The target was elongation factor 1-beta from the TACK group.

Target sequence: MAKVVVSLKILPEDIDTSLDELEKRIKENLPENYEILKSVKEPIAFGLYALKLYVSIPEETAGGTSKLEEIISGIEGVSQVEVLMVSRMFT

Starting binder sequence: SSALASFVETLRRIEREARSLEEEERGPEAFVEMMRRIGRRNFSEKQTRLLERIIERLAEEVARARAQ

Predicted structure:
């Protein structure tokens, strides 16, 4: 099955938001065929961190990344989501 | 650059400028005032709320330091 990797930058609503809890909430709400491959905590400023996620989804996903963005944007504690890149996975 | 990337870069620049103020011994009050002035710029509602939370935390830290 052909897949793509979507990289996203996610800002929490507050500097006190646990990024581990945010990732857990995201993982719990992803469709079965979406998989978090990697997560990185990127320091921004003043103790604020962004969560960078690398998520695999099927290449032929209807609407591309829109459903993934909607799911993440709806998670408690998420302020903003931006797709950074979409790359094919080599299989 | 996206609006999110622009906001992030602005925060990083402000942190660098804040370190410069500290080196000039301008005191923490000048730093907090700079942060509050920035919150009145053209940021989205979500970005503004996040910035206000950051400012609130820094103001609390300043208040604690002065009480010592």
């Amino acid at each position: 099955m052909a897949k793509v990797v979507v990289s996203l930058k996610i800002l929490p609503e507050d500097i006190d938001t646990s990024l581990d809890e945010l990732e857990k909430r995201i993982k719990e709400n992803l469709p079965e065929n979406y998989e978090i491959l990697k997560s990185v905590k990127e320091p921004i400023a003043f103790g604020l961190y962004a969560l960078k996620l690398y998520v695999s989804i099927p290449e032929e996903t209807a609407g591309g990344t829109s459903k993934l963005e909607e799911i993440i944007s709806g998670i408690e504690g998420v302020s903003q989501v931006e797709v950074l890149m979409v790359s094919r996975m080599f299989t | 650059s996206s609006a999110l990337a622009s906001f992030v870069e602005t925060l990083r620049r402000i942190e660098r400028e804040a370190r410069s103020l500290e080196e000039e011994e301008r005191g923490p009050e000048a730093f907090v005032e700079m942060m509050r002035r920035i919150g009145r710029r053209n940021f989205s509602e979500k970005q503004t709320r996040l910035l206000e939370r950051i400012i609130e935390r820094l103001a609390e830290e300043v208040a604690r330091a002065r009480a010592q």

All structures and outcomes described here were computed, and none was measured by experiment.

## Mutant 1: position 12

The model said that methionine in place of Arg12 left the interface about as strong as before. In the binder's first helix, arginine had formed a salt bridge with target Glu42, hydrogen-bonded to the backbone of target Pro43 and rested against target Ile44. Methionine kept only the Ile44 contact, which suggested that nonpolar packing could make up for the polar links. The starting sequence remained the working design.

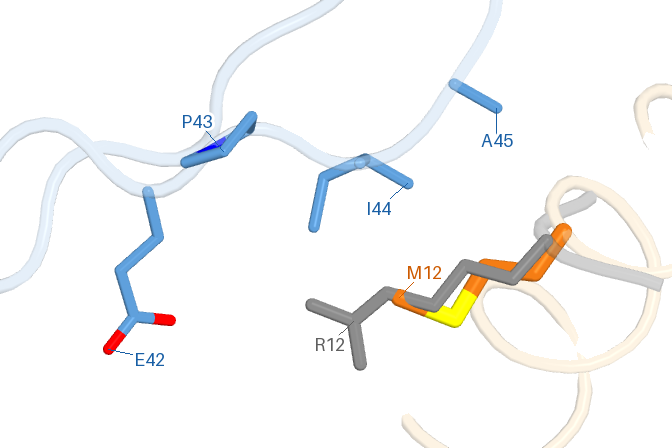
Methionine (orange) in place of binder Arg12 (gray), with target Glu42, Pro43 and Ile44 (blue). Only one of the repeated predictions is pictured each time, with dashes for its possible hydrogen bonds; the discussion ignores those that don't recur across predictions.

## Mutant 2: positions 4 and 51

Valine in place of Leu4, with alanine in place of Leu51, enhanced predicted affinity. Binder Leu4 had touched target Lys9, Leu11, Gln80 and Glu82, and the shorter valine kept all but Lys9. Binder position 51 made no lasting target contact in either form. Smaller side chains may have let the helices settle better, but neither substitution could be credited alone. Both entered the working design.

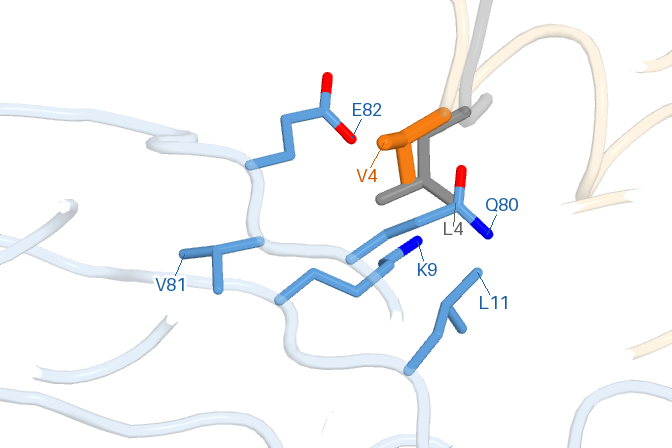
Valine in place of binder Leu4, with target Lys9, Leu11, Gln80 and Glu82.

## Mutant 3: positions 28 and 46

The mutant with isoleucine in place of Pro28 and threonine in place of Lys46 was a weaker predicted binder than the working design. Binder position 28 stayed clear of the target. Threonine settled against target Ser79, whereas lysine had only grazed Ser79 and Gln80. These contacts did not explain the decline, and the pair was dropped.

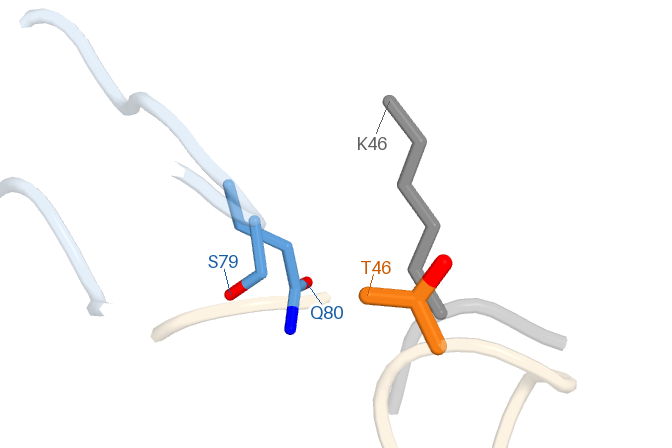
Threonine in place of binder Lys46, with target Ser79 and Gln80.

## Mutant 4: positions 12 and 46

With tyrosine in place of Arg12 and glutamine in place of Lys46, the binder was expected to bind more loosely. Tyrosine kept the contacts with target Pro43 and Ile44 but lost the salt bridge to Glu42, while glutamine hydrogen-bonded to the backbone of target Ser79. Binder Leu58 also came away from target Phe46. Since methionine had given up the same salt bridge without cost, that loss alone seemed an unlikely cause. Neither substitution was kept.

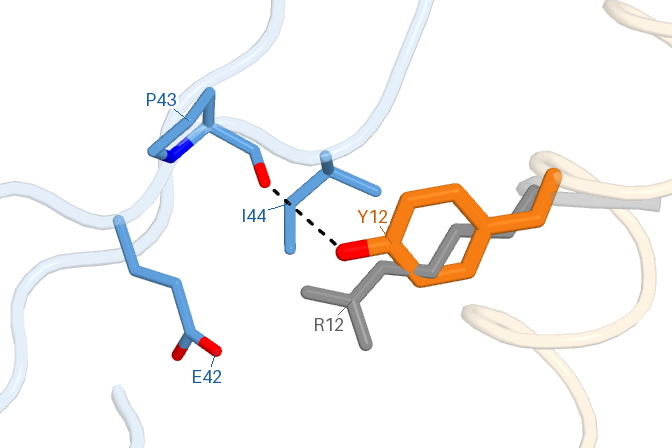
Tyrosine in place of binder Arg12, with target Glu42, Pro43 and Ile44.

## Mutant 5: position 50

The takeaway for glutamine in place of Leu50 was that predicted binding deteriorated sharply. From the binder's third helix, leucine had lain against target Glu13, Asp14 and Leu48. The mutant could not be placed reliably on the target and was discarded. Glutamine is similar in size but polar, so this single substitution pointed to a need for hydrophobic packing, probably against target Leu48.

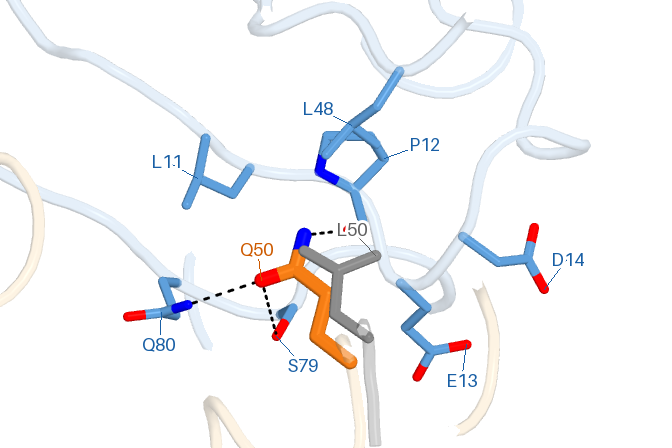
Glutamine in place of binder Leu50, with target Glu13, Asp14 and Leu48.

## Mutant 6: positions 11 and 31

According to the model, glutamate in place of binder Leu11 and histidine in place of Phe31 greatly weakened the interface. The leucine had brushed target Ile44, Ala45 and Leu48, and the phenylalanine had leaned on target Phe46. No trustworthy complex emerged, and the pair was rejected. Charged or polar groups are costly to strip of water, which may have made them a poor match for this nonpolar patch.

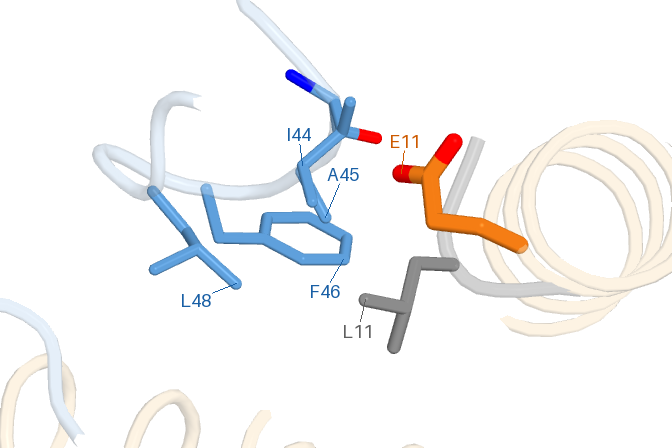
Glutamate in place of binder Leu11, with target Ile44, Ala45, Phe46 and Leu48.

## Mutant 7: positions 4, 5 and 12

Tryptophan in place of Val4, lysine in place of Ala5 and lysine in place of Arg12 greatly reduced predicted affinity. Valine had fitted against target Leu11, Gln80 and Glu82, alanine had skimmed Glu82, and arginine had paired with Glu42. The mutant's position on the target was too uncertain to show new contacts. Tryptophan may have crowded a site suited to valine, although either lysine could have contributed. None was retained.

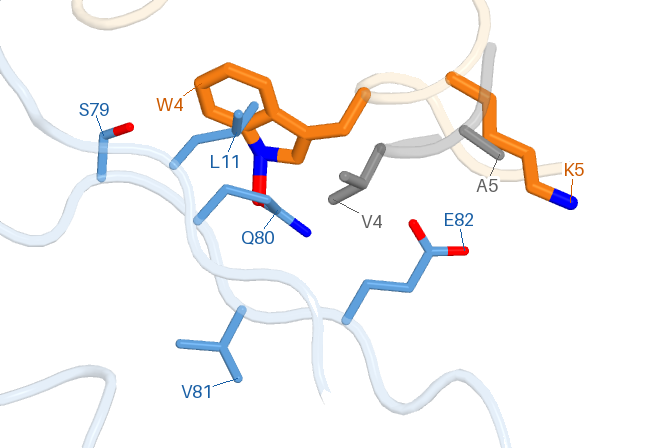
Tryptophan in place of binder Val4 and lysine in place of Ala5, with target Leu11, Gln80 and Glu82.

## Mutant 8: position 40

Set against the working design, the mutant with serine in place of Arg40 was a stronger predicted binder. This position lay in a binder loop, and neither side chain engaged the target consistently, so the contacts offered no explanation. An effect on loop shape or overall charge was possible. Serine was carried forward.

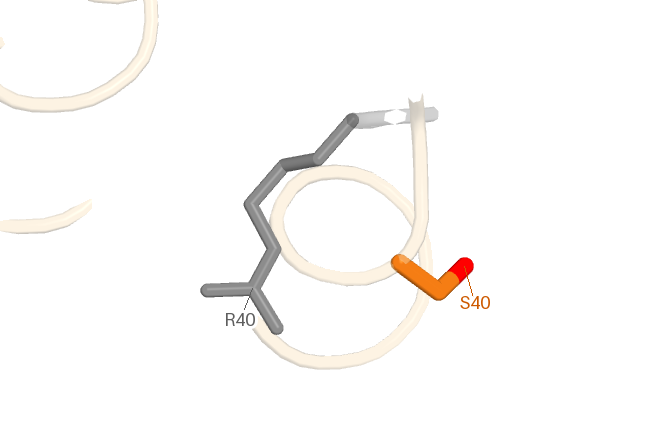
Serine in place of binder Arg40, with the old binder laid onto the new pose and no target residue near enough to draw.

## Mutant 9: positions 5, 15 and 57

After receiving leucine in place of Ala5, glutamine in place of Glu15 and glutamate in place of Arg57, the binder was expected to bind far more loosely. Leucine made fuller contact with target Glu82. Glutamine stayed against target Ala45 and Phe46 but lost the hydrogen bond to the Phe46 backbone. At binder position 57, a salt bridge with target Asp16 gave way to neighbouring negative charges. Binder Leu11 and Ile38 also left target Phe46. Repulsion and the missing hydrogen bond were both plausible causes, and the set was dropped.

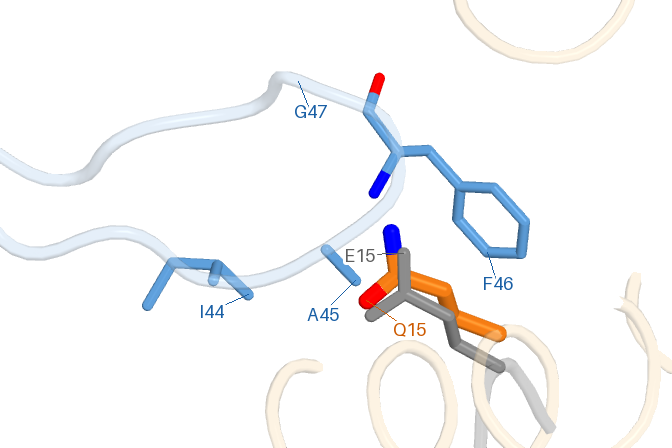
Glutamine in place of binder Glu15, with target Ala45, Phe46 and Gly47.

## Mutant 10: positions 11 and 53

For lysine in place of binder Leu11 and valine in place of Arg53, the takeaway was a steep fall in predicted binding. In the working design, the leucine touched target Phe46, and the arginine formed salt bridges with target Asp14 and Asp16. The mutant found no dependable binding position and was set aside. It had put a charge beside an aromatic ring and removed a partner for an acidic loop, and either could have been responsible.

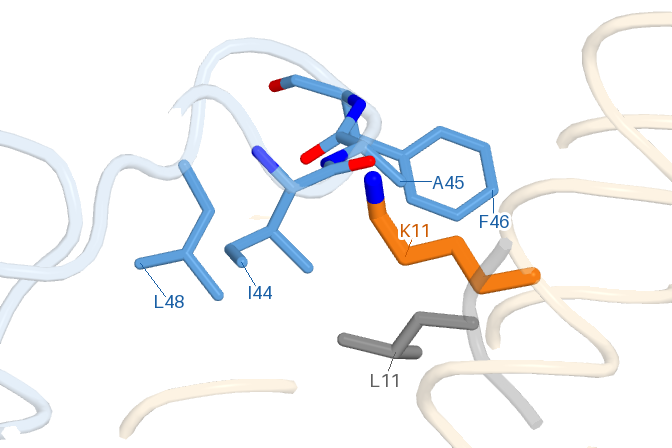
Lysine in place of binder Leu11, laid onto the earlier design's pose, with target Ile44, Phe46 and Leu48.

## Mutant 11: positions 11 and 15

The model said that tyrosine in place of binder Leu11 and glutamine in place of Glu15 weakened the interface severely. Both original residues had contacted target Phe46, with glutamate also bonding to its backbone. The new complex was too uncertain to interpret. Tyrosine may have been too bulky, but glutamine had also appeared in mutant 9, so the blame could not be assigned. The working design stayed unchanged.

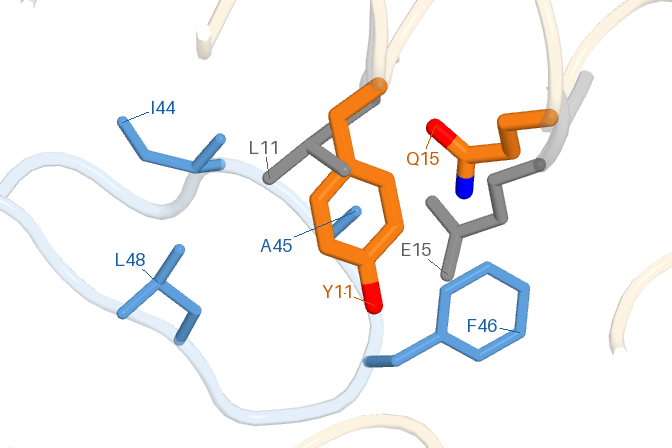
Tyrosine in place of binder Leu11 and glutamine in place of Glu15, with target Ile44, Ala45 and Phe46.

## Mutant 12: positions 8, 21 and 38

Glutamate in place of Val8, phenylalanine in place of Leu21 and asparagine in place of Ile38 reduced predicted affinity by a wide margin. Glutamate kept valine's contact with target Ile44 and gained a salt bridge to target Lys9, while binder position 21 remained off the interface. Asparagine lost isoleucine's contact with target Phe46, although binder Phe31 now reached that ring. Binder Ser2 and Arg12 lost their links to target Glu82 and Glu42, respectively. The new salt bridge apparently could not offset the other changes, and nothing was kept.

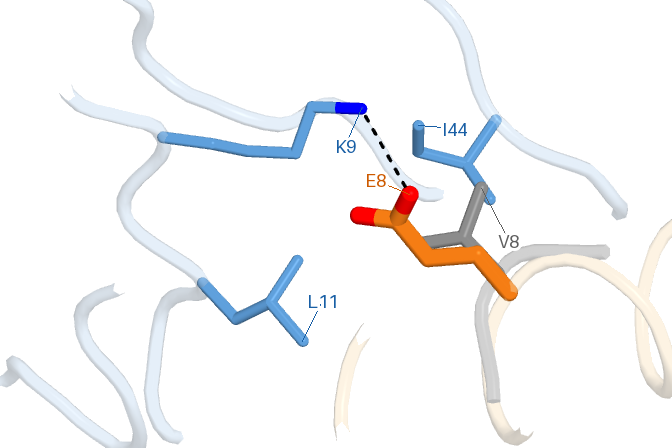
Glutamate in place of binder Val8, with target Lys9, Leu11 and Ile44.

## Mutant 13: positions 28, 29 and 47

The mutant with valine in place of Pro28, arginine in place of Glu29 and leucine in place of Gln47 was a stronger predicted binder than the working design. Valine reached target Phe46, which proline had not, and arginine made no lasting contact. Leucine stayed against target Gln80 without glutamine's hydrogen bond. Binder Glu24 also met target Phe46 as binder Met34 and Ile38 withdrew, and binder Lys46 gained a salt bridge to target Glu13.

Repacking around Phe46 may have helped. However, the similar isoleucine in mutant 3 had not reached the ring, so the effect may have depended on the accompanying substitutions. All three joined the working design.

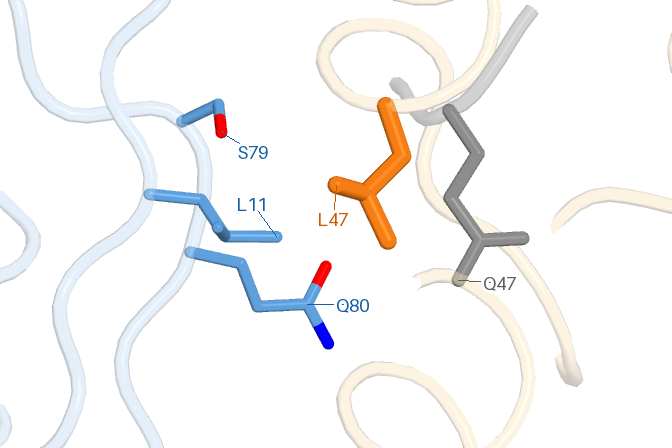
Leucine in place of binder Gln47, with target Leu11, Ser79 and Gln80.

## Mutant 14: positions 1 and 57

With lysine in place of Ser1 and tryptophan in place of Arg57, the binder was expected to hold the target more loosely. Lysine lost serine's glancing contact with target Glu82. Tryptophan kept the contact with target Ile15 and added Phe46, yet this did not carry the pair, which was dropped. Positive charge may have suited binder position 57, near the target's acidic loop, even though arginine no longer bridged to Asp16 in the working design.

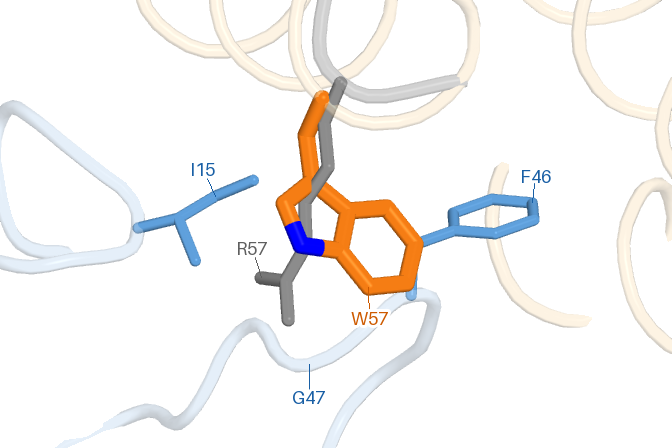
Tryptophan in place of binder Arg57, with target Ile15, Phe46 and Gly47.

## Mutant 15: position 14

The takeaway for methionine in place of Ile14 was that predicted binding deteriorated. Both side chains touched target Phe46, and binder Val8 even gained contact with target Leu11, so the contacts did not account for the result. The branched, less flexible isoleucine may have supported the ring better, and it stayed.

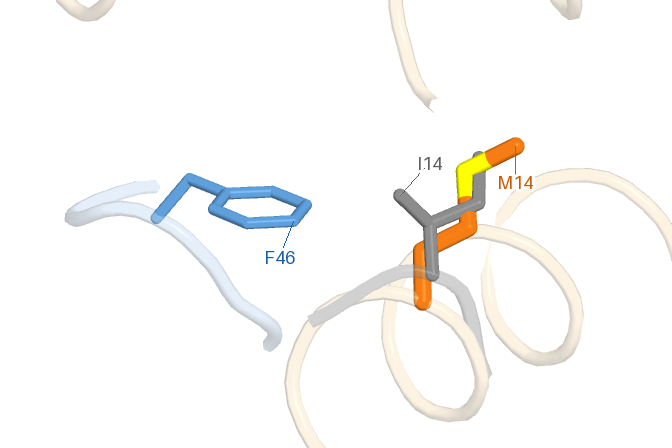
Methionine in place of binder Ile14, with target Phe46.

## Mutant 16: positions 3, 15 and 24

In the model, leucine in place of Ala3, histidine in place of Glu15 and arginine in place of Glu24 weakened the interface. Leucine gained only a faint contact with target Gln80, and arginine lay against target Phe46 as glutamate had. Histidine kept the packing with target Ala45 and Phe46 but, like glutamine in mutant 9, lost the backbone hydrogen bond. That recurring loss was a plausible cause, and the substitutions were not adopted.

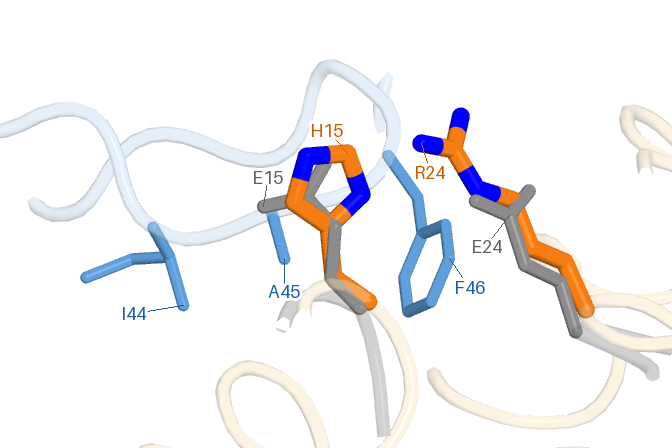
Histidine in place of binder Glu15 and arginine in place of Glu24, with target Ile44, Ala45 and Phe46.

## What the predictions favored

The best design was mutant 13, which carried Val4, Val28, Arg29, Ser40, Leu47 and Ala51. It was predicted to bind far better than the starting sequence, with a confidently modelled interface.

Final binder sequence: SSAVASFVETLRRIEREARSLEEEERGVRAFVEMMRRIGSRNFSEKLTRLAERIIERLAEEVARARAQ

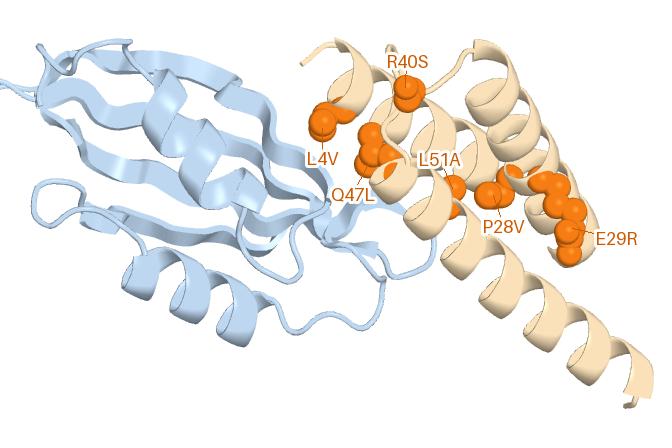
The final complex, with the target pale blue, the binder pale orange and side chains that differ from the start as orange spheres.

The predictions favored a hydrophobic surround for target Phe46, supplied by binder Leu11, Ile14, Val28, Ile54 and Leu58, with binder Glu15 hydrogen-bonding to its backbone. Nonpolar contacts continued from binder Leu50 to target Leu48, from binder Val8 to target Ile44, and from binder Val4, Phe7 and Leu47 to the patch around target Leu11 and Gln80. Positive side chains at binder positions 46 and 53 complemented target Glu13, Asp14 and Asp16. Binder position 12 accepted arginine or methionine, and serine was preferred to arginine in the loop at position 40.

The clearest things to avoid in the binder, each tested alone, were polar glutamine at position 50 and flexible methionine at position 14. Combined substitutions argued less directly against charged or bulky residues at position 11, a large ring at position 4, and replacing Glu15, Arg53 or Arg57. An added contact or salt bridge did not by itself ensure better predicted binding.